How does a small helical protein hold on to a surface that is part greasy and part charged? That was the problem posed by this site on a bacterial DOPA 4,5-dioxygenase, where polar and aromatic side chains on strands lie beside loops bearing both positive charges and nonpolar patches. All the structures and binding effects that follow were computed, not measured.

Our target: MNNQKTPVNIHDYYHAHVYFDQETLEFAKDLCIKAGDLFSLKVGRVHQKPIGPHPKWSCQITFSSNNFDQLIPWLEDNRQGLSVLVHGLTGDNLQDHTEYAYWLGSDVELSLAMFQP

Our starting minibinder, 63 residues long: NRYTREELERMQREFIARQYREHYAPVAADEAGAGSRAGLDALFERLSDLQEDFWERIYDQQQ

Here is the predicted structure of the unmutated complex.
């Protein structure tokens, strides 16, 4: 039985978060820059610190349903061993990072206490 | 002047909720020409940037 959710294009807007560490920093930065250039997407800051719900270093890509079918397979093909969180943007941060969250590669345990009432 | 972790998490939730109400909700309700796909794309890019700003401020205050 397959427990792992797969990305499904049911939202209008998304973030993808590429996780990395010191050894993979330059690769992750280049990956995100390439994605932004290829698909004309907003690439966020390269965080060398745990911020928000992200317990590892990360860089985010903002995209829409129009990009989903091209970006997600591209990330899967090009991320190599990096984990990528893909989640919807619905205005409910807890739901976005749980029910509406999908993983490329290994899951990472998010820091979600900030989203609890 | 440092806040506890619990206070910072509450402040972040309130900041994010305010950004949603002030920036996203009015555009989503407005279907006149400003509700175009390009306008919504730009709004979500702006909300994303503002949220990153807030999370960085919280992190910096904890250092």
């Amino acid at each position: 039985m397959n427990n792992q959710k797969t990305p499904v294009n049911i939202h209008d807007y998304y973030h993808a978060h590429v996780y990395f560490d010191q050894e993979t920093l330059e690769f992750a930065k280049d990956l995100c820059i390439k994605a932004g250039d290829l698909f004309s997407l907003k690439v966020g800051r390269v965080h060398q610190k745990p911020i928000g719900p992200h317990p590892k270093w990360s860089c985010q890509i903002t995209f829409s349903s129009n990009n989903f079918d091209q970006l997600i397979p591209w990330l899967e093909d090009n991320r190599q061993g990096l984990s990528v969180l893909v989640h919807g943007l619905t205005g409910d941060n807890l739901q976005d990072h749980t029910e509406y969250a999908y993983w490329l590669g290994s899951d990472v345990e998010l820091s979600l206490a900030m989203f609890q009432p | 002047n440092r806040y506890t972790r619990e206070e910072l998490e509450r402040m972040q939730r309130e900041f994010i909720a305010r950004q949603y109400r002030e920036h996203y909700a009015p555009v989503a309700a407005d279907e006149a020409g400003a509700g175009s796909r390009a306008g919504l794309d730009a709004l979500f890019e702006r909300l994303s940037d503002l949220q990153e700003d807030f999370w960085e401020r919280i992190y910096d205050q904890q250092q």

At the outset, the binder met the target mainly through its second helix. A script chose the mutations, applying each set to the current lead, the best design up to that point.

## Trial 1: Positions 40 and 41

With L40Y and D41A in helix 2, predicted affinity fell. The binder's Leu40 and Asp41 had both rested against target Tyr13, with Asp41 also hydrogen bonding to it. Their replacements only grazed it. A looser hold on that tyrosine probably mattered, though either mutation could have been responsible.

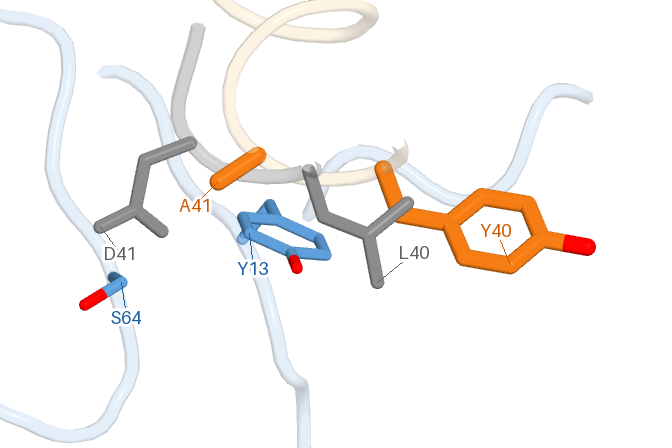
L40Y and D41A near target Tyr13 and Ser64, with old side chains gray, new ones orange and target residues blue. Here and below, any dashes link polar atoms that lie close in one sampled model; a bond that most other predictions lack is treated as absent in the text.

## Trial 2: Positions 48 and 59

S48T and Y59D, also in helix 2, came out far behind in the prediction. Binder Ser48 had hydrogen bonded to target His15 and Thr62, while Tyr59 lay against the target's Lys49, Pro50 and Ile51. The variant could not be placed reliably, so crowding by threonine's methyl and loss of the ring were only possible explanations.

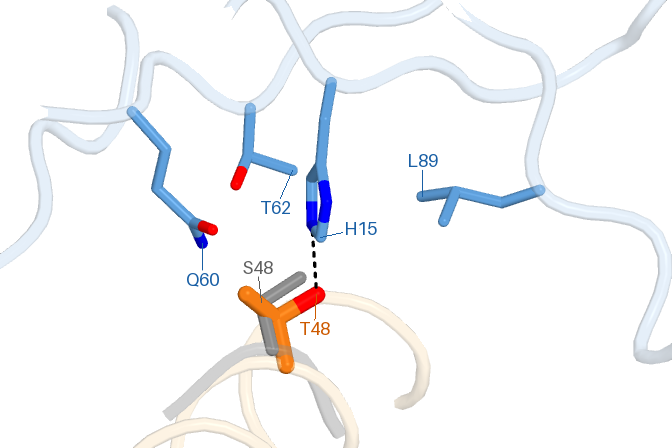
S48T beside target His15, Gln60, Thr62 and Leu89.

## Trial 3: Positions 37, 44 and 55

R37Y, F44M and W55Y, along helix 2, left predicted affinity about level, and the current lead stayed. Binder position 37 lost its hydrogen bond to target Tyr13, but Met44 kept phenylalanine's partners, target Tyr13 and Leu89. Tyr55 still covered the target's Ile51 to Pro53 loop and also reached Met114. Apparently these side chains could supply similar packing.

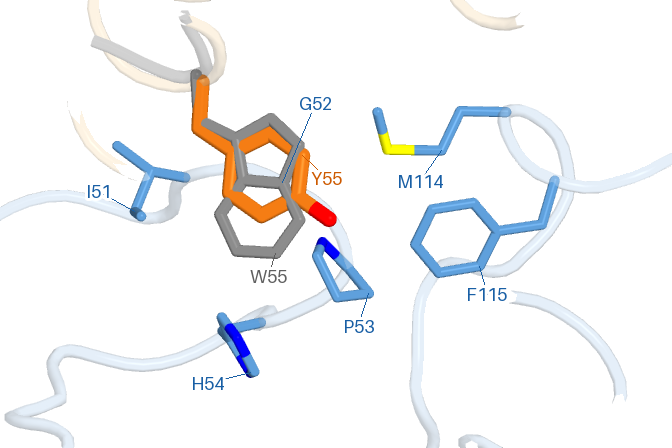
W55Y with target Ile51, Gly52, Pro53, Met114 and Phe115.

## Trial 4: Positions 41 and 59

The helix 2 pair D41M and Y59G underperformed badly in silico, and no trustworthy complex emerged. Methionine could not reproduce aspartate's side-chain hydrogen bonding to target Tyr13. Glycine offered no side chain to the target's Lys49 loop and tends to loosen helices. Either loss might have contributed.

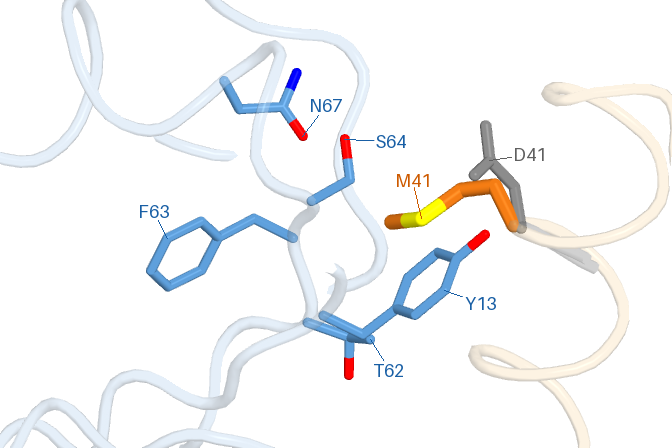
D41M near target Tyr13, Thr62 and Ser64.

## Trial 5: Positions 20 and 44

After Y20H in helix 1 and F44L in helix 2, predicted affinity fell sharply. Binder position 20 gave up a faint contact with target Thr90 and Gly91, and Leu44 kept target Tyr13 but lost Leu89. A backbone hydrogen bond from binder Asp41 and the salt bridge from Glu56 to target Lys49 also disappeared. These scattered changes did not fully explain so large a drop.

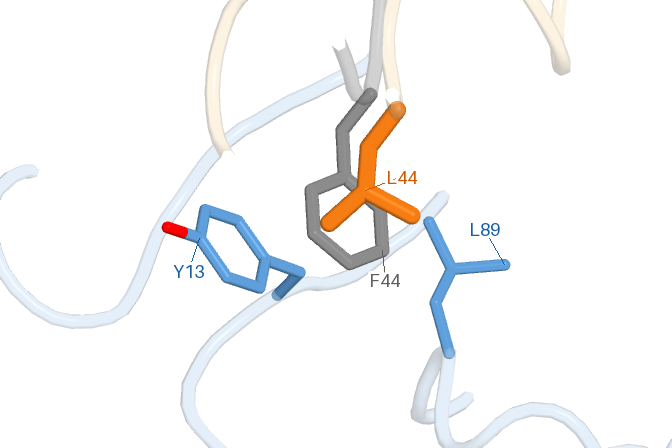
F44L with target Tyr13 and Leu89.

## Trial 6: Positions 20 and 56

Y20A and E56S, one in each helix, roughly tied with the current lead in the prediction and were not kept. Position 20 had little contact to lose. Binder Glu56 had formed salt bridges with target Arg45 and Lys49, whereas serine only hydrogen bonded to Lys49. New bridges, from binder Asp49 to target Lys42 and binder Glu52 to target Arg45, may have compensated.

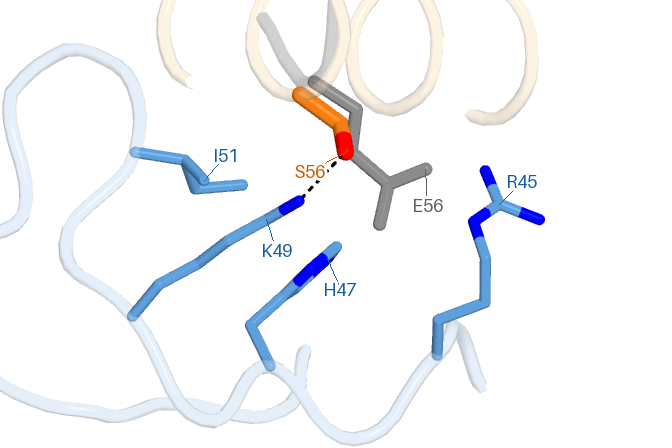
E56S among target Arg45, His47, Lys49 and Ile51.

## Trial 7: Positions 16 and 20

With I16F and Y20R in helix 1, predicted affinity rose, and this became the current lead. Binder Ile16 had made no lasting contact, but the larger phenylalanine reached target Leu89, Thr90 and Gly91. Arg20 hydrogen bonded to the backbone of target Thr90, which tyrosine had merely brushed. Together they plausibly gave helix 1 a foothold on that loop.

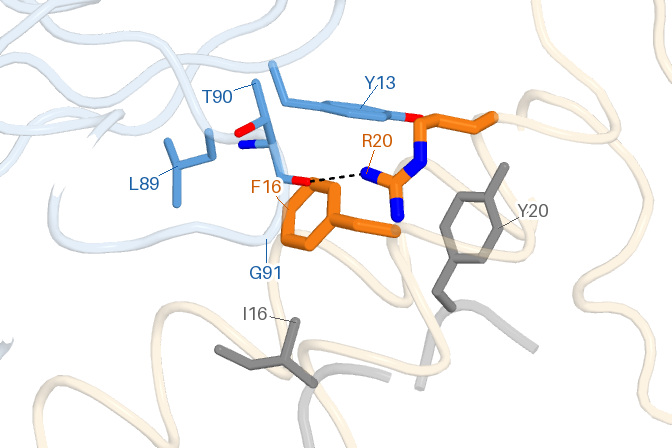
I16F and Y20R near target Leu89, Thr90 and Gly91, with the old binder laid onto the new pose.

## Trial 8: Positions 5 and 19

R5W and Q19N, both in helix 1, underperformed in silico. Binder Arg5 had hardly met the target, whereas tryptophan settled against its Asn93 and Phe115. Position 19 traded a hydrogen bond with target Asp12 for a backbone one with Tyr13. Meanwhile binder Asp41 lost its hold on Tyr13, which may have outweighed the gains.

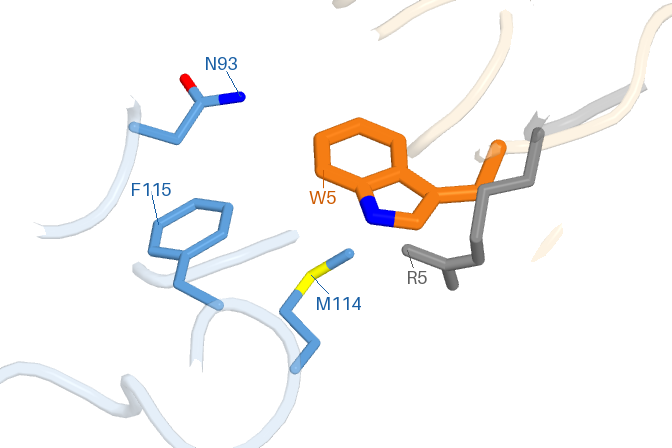
R5W beside target Asn93, Met114 and Phe115.

## Trial 9: Positions 16 and 44

F16Y and F44V made little difference to predicted affinity and were set aside. On helix 1, Tyr16 kept phenylalanine's loop contacts. On helix 2, the smaller Val44 touched target Tyr13 but lost Thr62 and Leu89. New hydrogen bonds from binder Arg5 and Gln12 perhaps offset this, so losing Leu89 was not invariably costly.

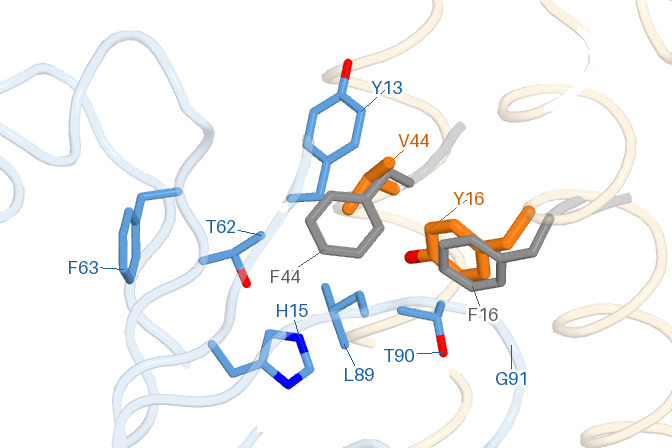
F16Y and F44V with target Tyr13, Thr62, Leu89, Thr90 and Gly91.

## Trial 10: Positions 35, 55 and 59

G35L in a loop, with W55F and Y59H in helix 2, came out ahead in the prediction, and all were carried forward. Binder position 35 remained off the interface. Phe55 retained target Ile51, Gly52, Pro53 and Phe115, while His59 retained target Lys49 and Ile51 but not Pro50. Binder Phe16 gained target Met114. Smaller rings seemed sufficient, although no single mutation could claim the gain.

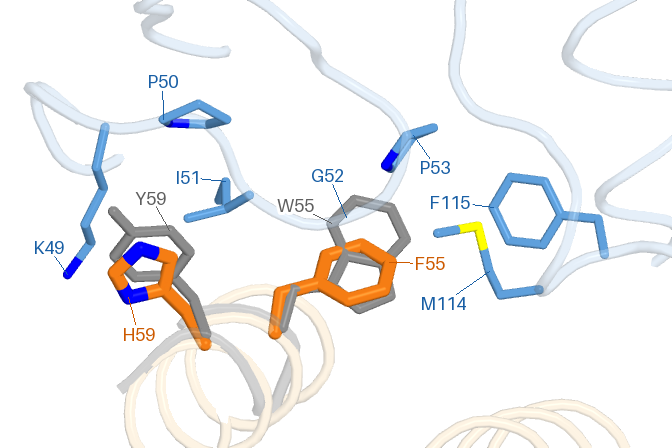
W55F and Y59H along target Lys49 through Pro53, with Met114 and Phe115.

## Trial 11: Positions 2 and 50

Under R2A and L50A, predicted affinity held roughly steady, and the current lead remained. Neither binder position, one in the opening loop and one in helix 2, consistently touched the target before or after. That probably explained why trimming them mattered little.

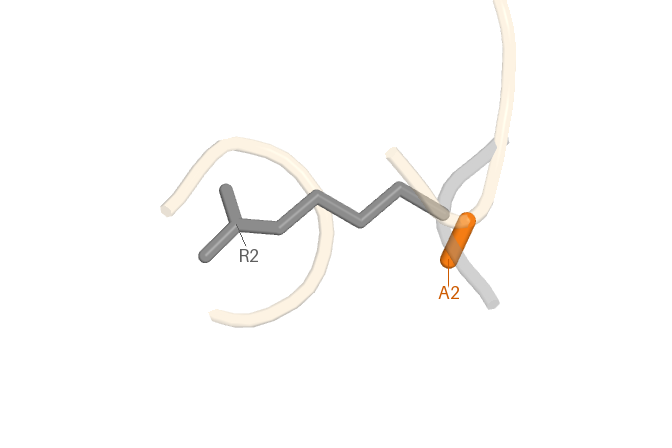
R2A, with no target residue close enough to draw.

## Trial 12: Positions 44 and 53

F44I and D53S in helix 2 came out behind in the prediction. Binder Ile44 still met target Tyr13 and Leu89, but Ser53 made only a hydrogen bond to target Arg45, where aspartate had made a salt bridge. Binder Phe16 also left target Met114 and Phe115. The lost charge, the branched side chain or both could have been at fault.

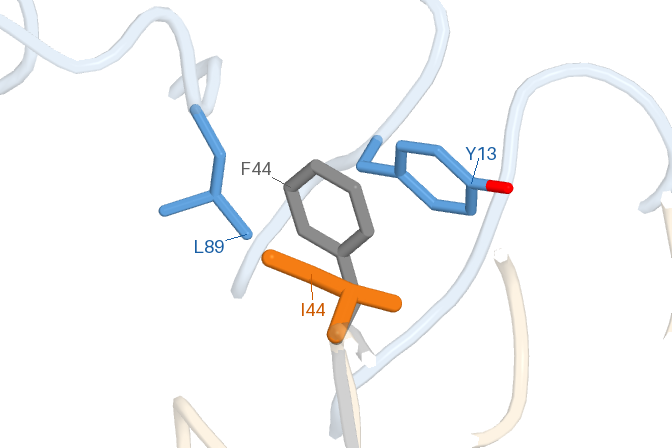
F44I beside target Tyr13 and Leu89.

## Trial 13: Positions 37, 52 and 56

On introducing R37G, E52K and E56L into helix 2, predicted affinity fell steeply. Binder Arg37 had been peripheral, but both glutamates had engaged target Arg45 and His47, with Glu56 also bridging to Lys49. The variant's placement was uncertain. Removing two negative charges and adding a positive one beside that basic loop likely turned attraction into repulsion.

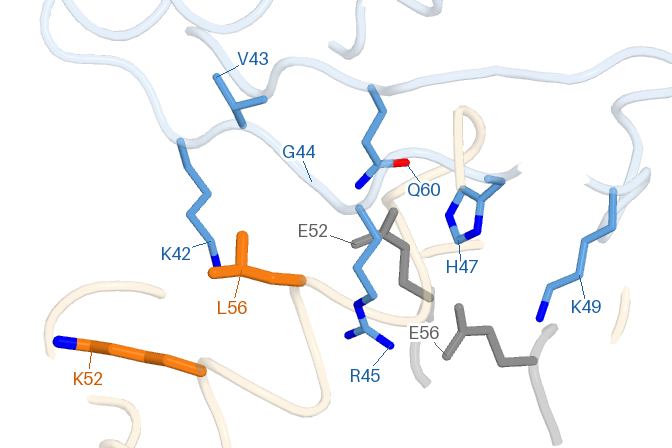
E52K and E56L near target Arg45, His47 and Lys49, with the variant laid onto the earlier design's pose.

## Trial 14: Positions 20, 24 and 44

R20M and Y24N in helix 1, plus F44D in helix 2, underperformed by a wide margin in silico. Binder Arg20 and Tyr24 had leaned on the loop around target Gly91, and Phe44 on target Tyr13 and Leu89. No dependable arrangement was found for the variant. Burying aspartate against those side chains was probably costly, though the other mutations may have shared the blame.

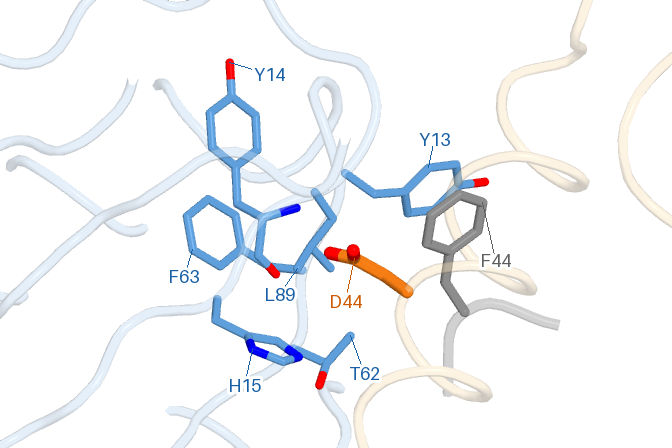
F44D near target Tyr13, His15 and Leu89, with the variant laid onto the earlier design's pose.

## Trial 15: Positions 44 and 49

When F44I was paired with D49A in helix 2, predicted affinity fell. Binder Ile44 again kept target Tyr13 and Leu89, while alanine forfeited the salt bridge to target Lys42. As in trial 12, binder Phe16 left target Met114 and Phe115. The repetition hinted that isoleucine disturbed helix 1, but both variants had also lost an acid.

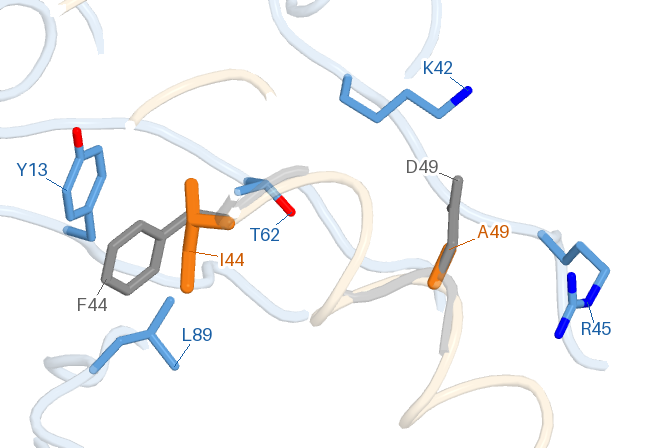
F44I and D49A with target Tyr13, Lys42, Arg45 and Leu89.

## Trial 16: Positions 26 and 31

P26A and E31Q in helix 1 outperformed the current lead in silico and were kept. Neither position had a persistent target contact, before or after. Elsewhere, binder Gln19 gained a hydrogen bond to target Asn93, and binder His23 one to the backbone of target Thr90, while binder Tyr24 lost some packing. Replacing proline may have made the helix more regular, but the contacts did not establish a cause.

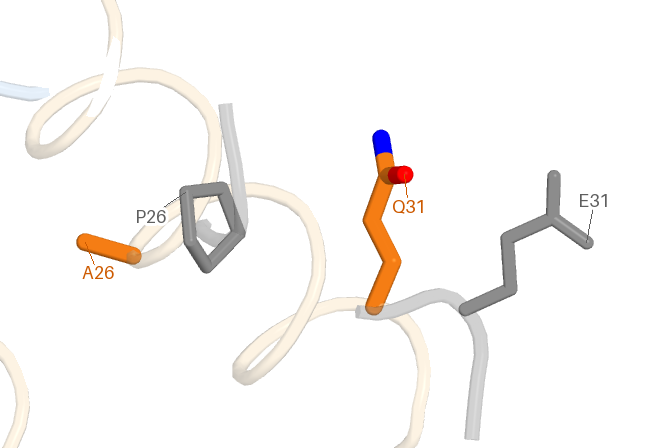
P26A and E31Q, with the old binder laid onto the new pose and no target residue close enough to draw.

## What the predictions favored

The best design came from trial 16 and finished far ahead of the start in the prediction, with a confidently modelled interface. It carried I16F, Y20R, P26A, E31Q, G35L, W55F and Y59H.

Its sequence: NRYTREELERMQREFFARQRREHYAAVAADQAGALSRAGLDALFERLSDLQEDFFERIHDQQQ

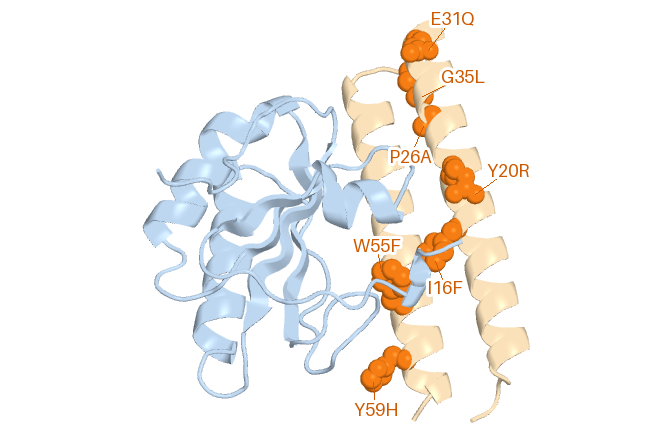
The whole final complex, with the target pale blue, the binder pale orange and side chains that differ from the start as orange spheres.

So what did this target want? Because mutations always came in groups, each preference remained an inference. The predictions favored an acidic face on binder helix 2, with Asp49, Glu52, Asp53, Glu56 and Asp60 facing target Lys42, Arg45 and Lys49, although serine was tolerated at 56. They favored binder Leu40 and Asp41 at target Tyr13, and a small hydrogen bonding residue, Ser48, at target His15 and Thr62.

Binder position 44 was most dependable as phenylalanine. Methionine and valine appeared in level variants, while leucine, isoleucine and aspartate appeared only in losing ones. Modest rings at 55 and 59 suited the target's Lys49 to Pro53 loop. Helix 1 did best with an aromatic at 16, polar side chains toward target Thr90 and Asn93, and possibly no proline at 26.

The changes to avoid, on these predictions, were stripping or reversing the binder's acidic face, releasing target Tyr13, putting a negative charge at binder position 44, and taking away the ring at 59.